Researcher: This site on a DUF2158 domain-containing protein from Nitrospinaceae puts acidic side chains right beside greasy ones. How does an antibody Fv satisfy the charges while covering the hydrophobic surface?

The target sequence is MLCMKVKVGDCLYEPLSRNNGEVTQIINHPNGKLVTVRWRVDDFPPHDTEHFYSKLIKSIKKGELEYSPGPDNQPH

The starting design is VH: QVQLQESGGGLVQPRGSLKLSCAASGFTFSERSMNWVRQAPGKGLEWVARIRPKSNGFATYYADSVRDRFTISRDDSQSMLYLQMNNLKTEDTGIYYCVRGNSENAKQYWGQGTTLTVSS VL: DIQLTQSPSSLAVSAGEKVTMNCKSSQNLLGFYNDLNFLAWYRQKPGQSPKLLIYWAWIRASGVPDRFTGSGSGTDFTLTISSVQAEDLAVYYCKQHKLESTFGGGTKLEIK

A model of the two together, with the target as the first chain:
Amino acid sequence: MLCMKVKVGDCLYEPLSRNNGEVTQIINHPNGKLVTVRWRVDDFPPHDTEHFYSKLIKSIKKGELEYSPGPDNQPH
Amino acid sequence: QVQLQESGGGLVQPRGSLKLSCAASGFTFSERSMNWVRQAPGKGLEWVARIRPKSNGFATYYADSVRDRFTISRDDSQSMLYLQMNNLKTEDTGIYYCVRGNSENAKQYWGQGTTLTVSS
Amino acid sequence: DIQLTQSPSSLAVSAGEKVTMNCKSSQNLLGFYNDLNFLAWYRQKPGQSPKLLIYWAWIRASGVPDRFTGSGSGTDFTLTISSVQAEDLAVYYCKQHKLESTFGGGTKLEIK
Repeated sequence: MLCMKVKVGDCLYEPLSRNNGEVTQIINHPNGKLVTVRWRVDDFPPHDTEHFYSKLIKSIKKGELEYSPGPDNQPH
Repeated sequence: QVQLQESGGGLVQPRGSLKLSCAASGFTFSERSMNWVRQAPGKGLEWVARIRPKSNGFATYYADSVRDRFTISRDDSQSMLYLQMNNLKTEDTGIYYCVRGNSENAKQYWGQGTTLTVSS
Repeated sequence: DIQLTQSPSSLAVSAGEKVTMNCKSSQNLLGFYNDLNFLAWYRQKPGQSPKLLIYWAWIRASGVPDRFTGSGSGTDFTLTISSVQAEDLAVYYCKQHKLESTFGGGTKLEIK
């Protein structure tokens, strides 16, 4: 099973809404990393949400979100 | 400064065709999703179609009521939005608005509208 | 397409009163991960083009007065006007703003 590591600049996609998110910040907290995602919906300003890293990974594994590396994070 | 000017409305018989245009100015048209919204006389608003910018592959979306009859398109070099309407029905009668979404300040821009009447 | 049902279809209130109107969606508009609800509110004054008031169910658009508040989540949403003014005479529409959008039927607000 491939080990997934989400980084700043990586892309997220929510299939139910067909909206795109970008990871804009990852910061350390005592209870785990917090990830900021900037969501873009056509016709409206972007909106930021914060998530614990572990919950983000669970959502990706469940297929609730689709993950792809950002342009600067592509594998060699 | 953002301006949207619709044109091309008129009187058409059922099963006829008509093409609407929207001239855009005051913003970088090629970077914006564009929409058509209509309003039948004395009725509420109905979203009709959306086309996304080139960066999103010009993806198009349609309301079920117009799918396969209407085609939204754009010409970024002329800053023009189009709606080709085929096999028109009386229920297509209404005012058609060109609408620009705005991802920066939540302000949406609507044209004045152009009127389509489908009557025998 | 997602159906939006607005209620009441019309109402009349005096200036200064609180108004509440509702929008119910046939499908859940809440994003799975992020608590974003894909629901907007528009105001259409007589003879004018519609104006965006609220998006993401709760966020006021630029230049919209504080008396306008959006609330609700999932399938049930509310627009509240805390102290109605004469200029609020309009039809109010909810719209789900996913890529294949739909509008509700509207709520007509009259000022006595």

Modeller: The structures and binding outcomes discussed here are all computed, not measured. Numbering runs sequentially along each chain. Initially, heavy-chain residues meet target D42 and D43, while the light chain covers target F44 and nearby strands.

Researcher: Does the variant with heavy-chain R to N at position 50 and N to Y at 102, plus light-chain Y to I at 33, gain or lose affinity?

Modeller: It is predicted to lose affinity, and has no reliable pose. Heavy-chain R50 in CDR-H2 forms a salt bridge with target D43, which neutral asparagine cannot reproduce. Heavy-chain N102 and light-chain Y33 also touch the target, so the cause is uncertain.

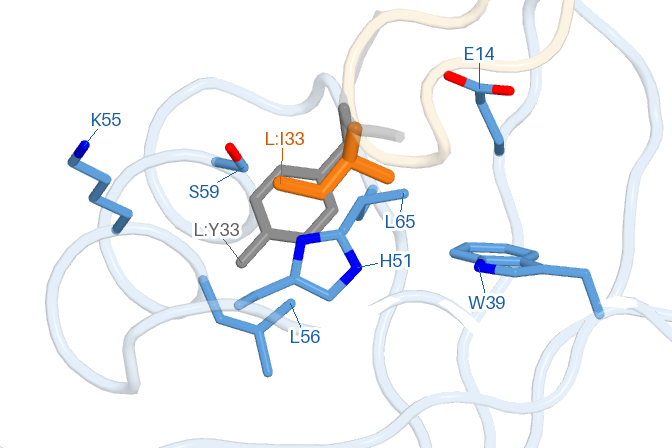
Light-chain Y to I at 33 near target W39, H51 and L65, with old side chain gray, new orange and target residues blue. Dashes in these pictures mark polar contacts in a single prediction; the text counts only contacts that most of the models share.

Researcher: How do heavy-chain R to W at position 52 and light-chain Y to P at 33 affect the bound state?

Modeller: It is predicted to be destabilised, with its geometry unresolved. Tryptophan lacks the charge that pairs heavy-chain R52 with target D42, and proline may constrain CDR-L1.

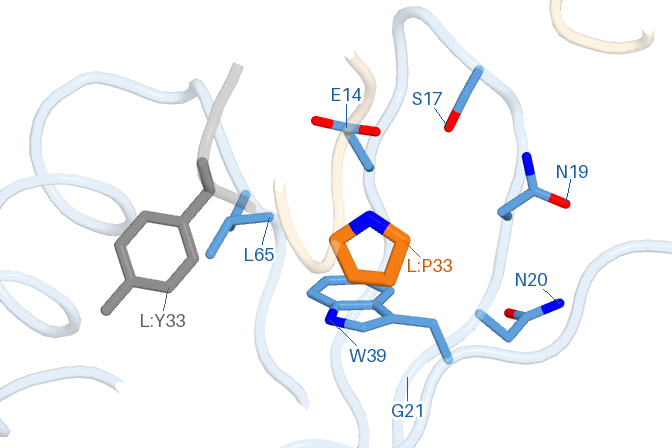
Light-chain Y to P at 33, overlaid on the earlier pose near target E14 and W39.

Researcher: With heavy-chain R to N at position 52, plus light-chain F to L at 32 and Y to N at 33, how does binding compare?

Modeller: It is predicted to be worse, again without a dependable pose. The charge facing target D42 goes, along with rings that rest on target L16 and W39.

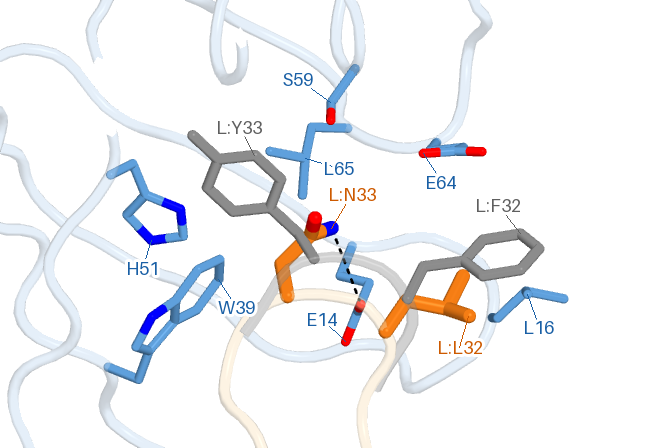
Light-chain Y to N at 33 and F to L at 32 near target E14, L16 and W39.

Researcher: What affinity change is expected from heavy-chain N to G at position 105, plus light-chain Y to R at 33 and L to M at 36?

Modeller: A predicted decrease. Heavy-chain N105 only grazes target P45, while light-chain L36 lies against target H47 and T49. The variant's placement is too uncertain to explain the loss.

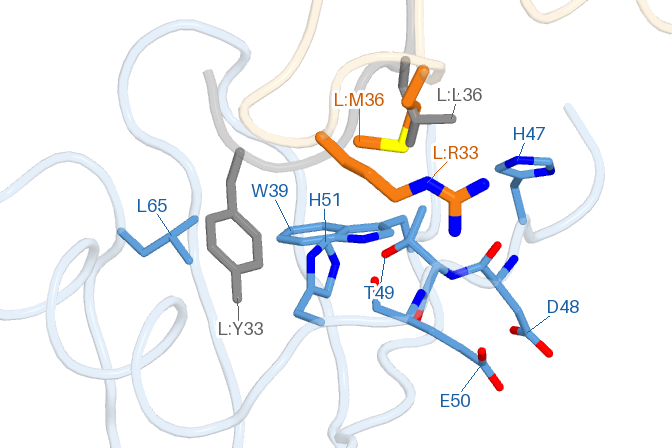
Light-chain Y to R at 33 and L to M at 36, overlaid on the earlier pose near target W39, H47 and T49.

Researcher: Are heavy-chain N to M at position 102 and S to G at 103, plus light-chain Y to F at 33, an upgrade?

Modeller: No, a predicted sideways move, so the starting design stays. In CDR-H3, methionine keeps the backbone hydrogen bond to target D43 and adds packing on F44 and P45. Phenylalanine preserves most of tyrosine's contacts.

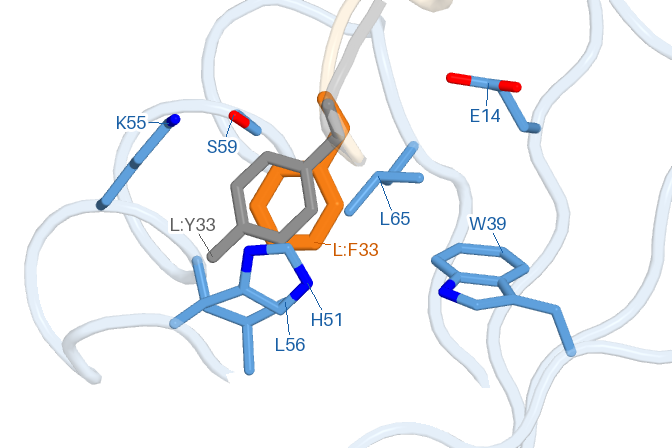
Light-chain Y to F at 33 near target W39, H51 and L65.

Researcher: Is binding gained or reduced with heavy-chain S to V at position 33, plus light-chain N to D at 34 and F to Y at 38?

Modeller: Gained, by prediction, making this the running best. In CDR-L1, aspartate leaves target W39 to hydrogen-bond with H47, and tyrosine adds a hydrogen bond to target N19. These may offset the bond to target D42 that valine gives up.

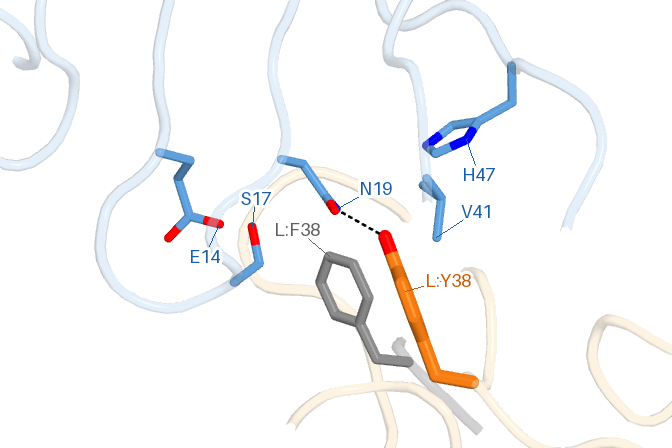
Light-chain F to Y at 38 near target N19 and V41.

Researcher: Do heavy-chain A to V at position 106, plus light-chain Y to P at 38 and A to L at 40, gain or lose affinity?

Modeller: Neither, as modelled, so they are dropped. Valine and leucine still touch target P45 and F44 respectively. Proline loses target N19 and V41, and heavy-chain N35 loses its bond to target D43, but a new salt bridge there from heavy-chain R32 may compensate.

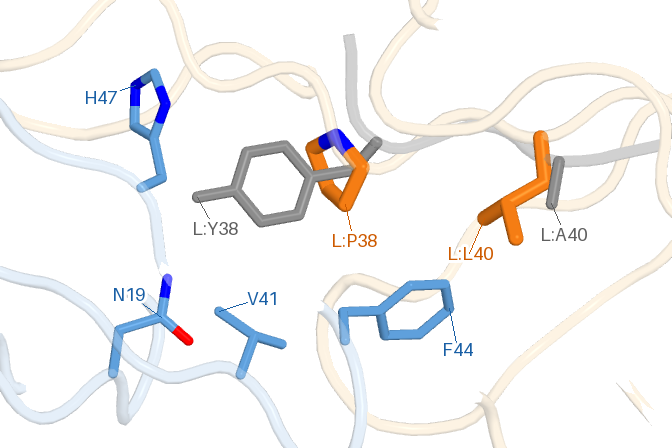
Light-chain Y to P at 38 and A to L at 40 near target N19, V41 and F44.

Researcher: What happens to the bound state with heavy-chain E to D at position 31 and A to D at 106, plus light-chain Y to F at 33?

Modeller: It is predicted to be essentially unaltered, so the running best stands. Heavy-chain 31 makes no lasting contact, and 106 loses target P45. Phenylalanine gives up hydrogen bonds to target S59 and E64, which therefore seem dispensable.

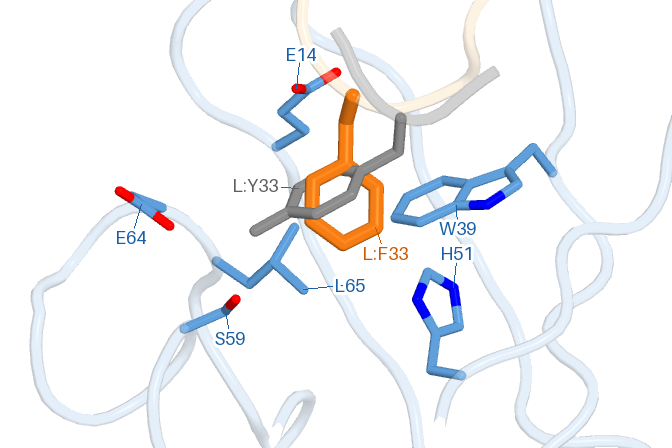
Light-chain Y to F at 33 near target S59, E64 and L65.

Researcher: How does binding compare after heavy-chain S to G at position 103 and light-chain Y to N at 38?

Modeller: It is predicted to be worse, with no trustworthy pose. Asparagine offers less surface for target V41, but proline is tolerated there in another combination, so lost packing is an incomplete explanation.

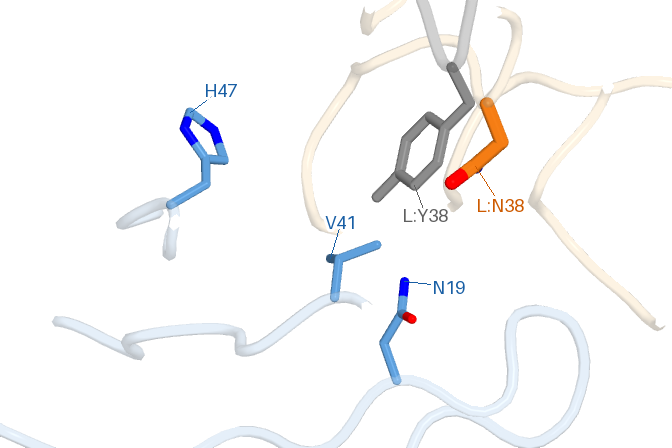
Light-chain Y to N at 38 near target N19 and V41.

Researcher: What affinity change is expected from heavy-chain N to Y at position 56, plus light-chain Y to H at 33 and H to A at 97?

Modeller: A predicted increase, and all three carry forward. The CDR-H2 tyrosine packs against target N20, which asparagine only brushes. Histidine trades broader contacts for a hydrogen bond to target E14, and alanine in CDR-L3 still touches target F44.

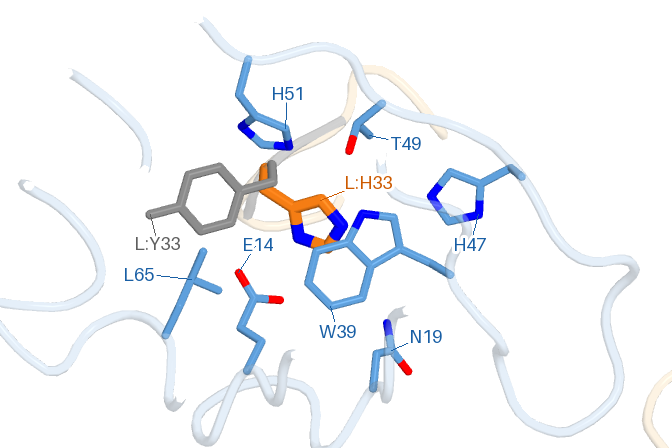
Light-chain Y to H at 33 near target E14, H51 and L65.

Researcher: Are heavy-chain N to M at position 102 and Q to E at 108 an upgrade?

Modeller: Yes, a predicted upgrade, and the new running best. Methionine turns glancing contacts into packing on target D43, F44 and P45, with a backbone hydrogen bond to D43. Glutamate makes no stable contact. Methionine plausibly helps, though its earlier combination shows no predicted gain.

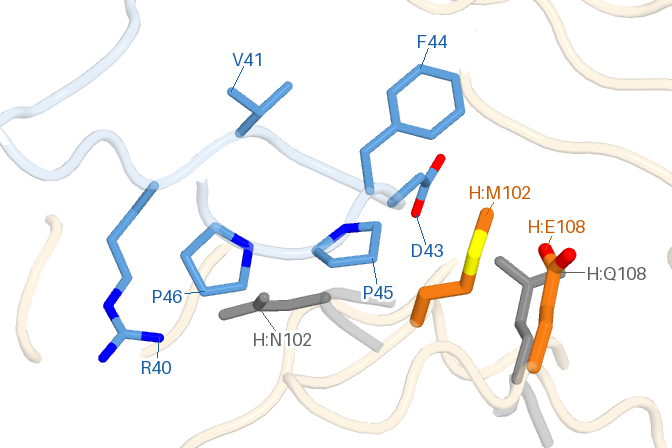
Heavy-chain N to M at 102 and Q to E at 108 near target D43, F44 and P45.

Researcher: Is binding gained or reduced with heavy-chain R to K at position 52 and M to Q at 102, plus light-chain F to L at 32?

Modeller: Reduced, by prediction. Lysine keeps the salt bridge to target D42 but not the packing, and leucine loses target S17. Glutamine retains methionine's neighbours, although its polar amide may suit target F44 and P45 less well.

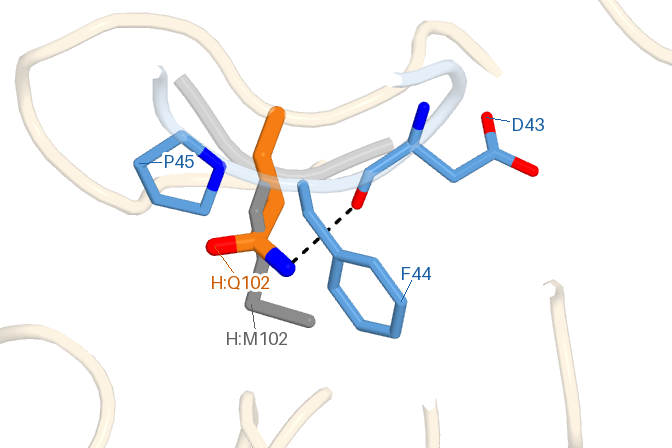
Heavy-chain M to Q at 102 near target D43, F44 and P45.

Researcher: Do light-chain H to S at position 33, L to V at 39 and A to I at 40 gain or lose affinity?

Modeller: They are predicted to gain affinity and are kept, although heavy-chain M102 loses its backbone bond. Serine still hydrogen-bonds to target E14, and valine, like leucine, only skims target F44. Isoleucine may fill the space beside that ring better than alanine.

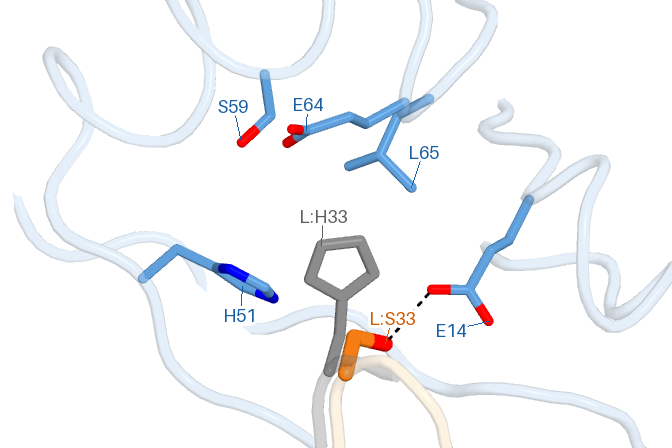
Light-chain H to S at 33 near target E14.

Researcher: How do light-chain F to L at position 32, D to G at 35 and I to A at 40 affect the bound state?

Modeller: It is predicted to be destabilised. Leucine loses target L16, alanine scarcely reaches target F44, and position 35 has no lasting contact either way. Thinner hydrophobic packing is a likely cause.

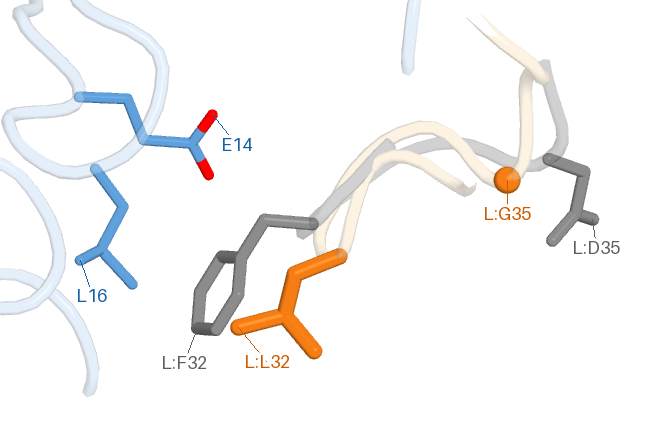
Light-chain F to L at 32 and D to G at 35 near target E14 and L16.

Researcher: How does binding compare after heavy-chain S to G at position 103 and A to K at 106?

Modeller: It is predicted to be comparable, so neither is kept. Position 103 stays peripheral. Lysine gains packing on target P45, while heavy-chain M102 loses packing on target D43.

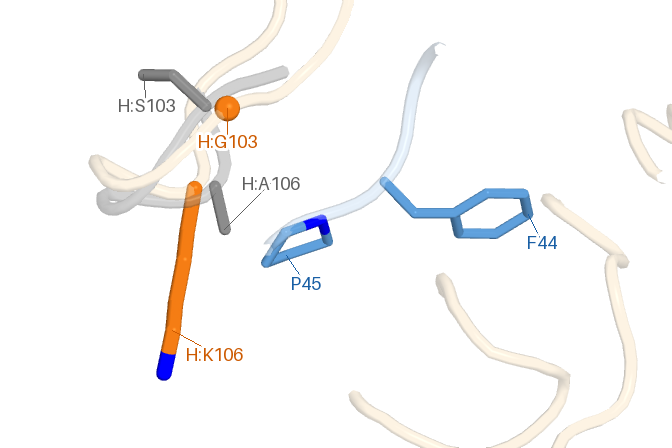
Heavy-chain S to G at 103 and A to K at 106 near target F44 and P45.

Researcher: What affinity change is expected from heavy-chain N to H at position 35, plus light-chain L to F at 36 and I to Y at 40?

Modeller: A large predicted decrease. Each larger residue keeps its partner, but heavy-chain R50 switches its salt bridge from target D43 to D42 and approaches the like-charged target R18. Light-chain A97 also loses target F44. Crowding may be distorting the interface.

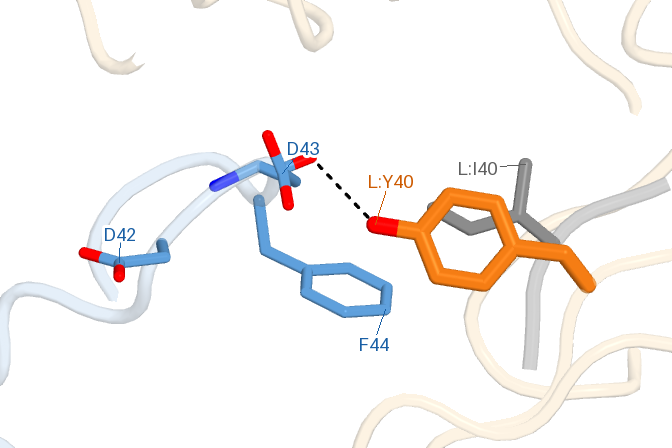
Light-chain I to Y at 40 near target D42, D43 and F44.

Researcher: Are heavy-chain R to D at position 52 and S to A at 103, plus light-chain D to L at 34, an upgrade?

Modeller: No, a large predicted downgrade. Aspartate loses arginine's hold on target D42 and the R18 backbone, and probably repels D42. Heavy-chain R50 loses its bridge to target D43. Leucine adds packing on target W39 but cannot hydrogen-bond to H47.

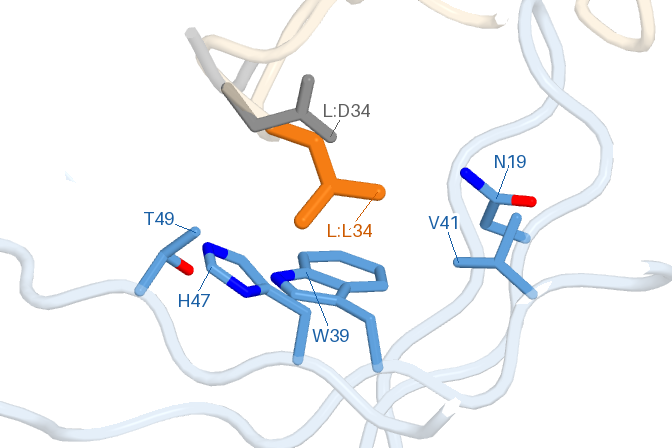
Light-chain D to L at 34 near target W39 and H47.

Researcher: Which design comes out best?

Modeller: The variant that introduces light-chain S33, V39 and I40. It has a confident pose and is predicted to bind far better than the start.

Its sequence is VH: QVQLQESGGGLVQPRGSLKLSCAASGFTFSERVMNWVRQAPGKGLEWVARIRPKSYGFATYYADSVRDRFTISRDDSQSMLYLQMNNLKTEDTGIYYCVRGMSENAKEYWGQGTTLTVSS VL: DIQLTQSPSSLAVSAGEKVTMNCKSSQNLLGFSDDLNYVIWYRQKPGQSPKLLIYWAWIRASGVPDRFTGSGSGTDFTLTISSVQAEDLAVYYCKQAKLESTFGGGTKLEIK

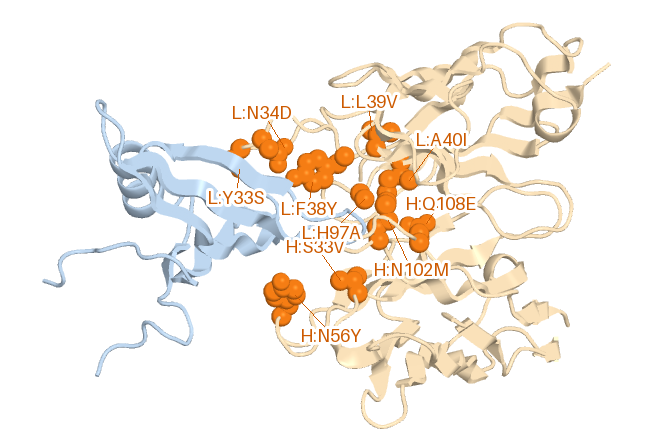
The final complex, with target pale blue, binder pale orange and side chains differing from the start as orange spheres.

Researcher: What does this target want from a binder?

Modeller: Mutations come in groups, so individual roles are inferred. The predictions favor arginines at heavy-chain 50 and 52 against target D43 and D42, supported by heavy-chain N35 and light-chain K95. Light-chain E100 and heavy-chain E104 pair with target R18 and R40.

Around target F44 and P45, they favor hydrophobic packing from heavy-chain M102 and light-chain I40, Y55 and W56. At the edges, they favor rings at light-chain 32 and heavy-chain 56, and hydrogen bonds from light-chain S33, D34 and Y38 to target E14, H47 and N19.

They argue against replacing either arginine, shrinking light-chain F32, or enlarging several residues at once around target D43 and F44.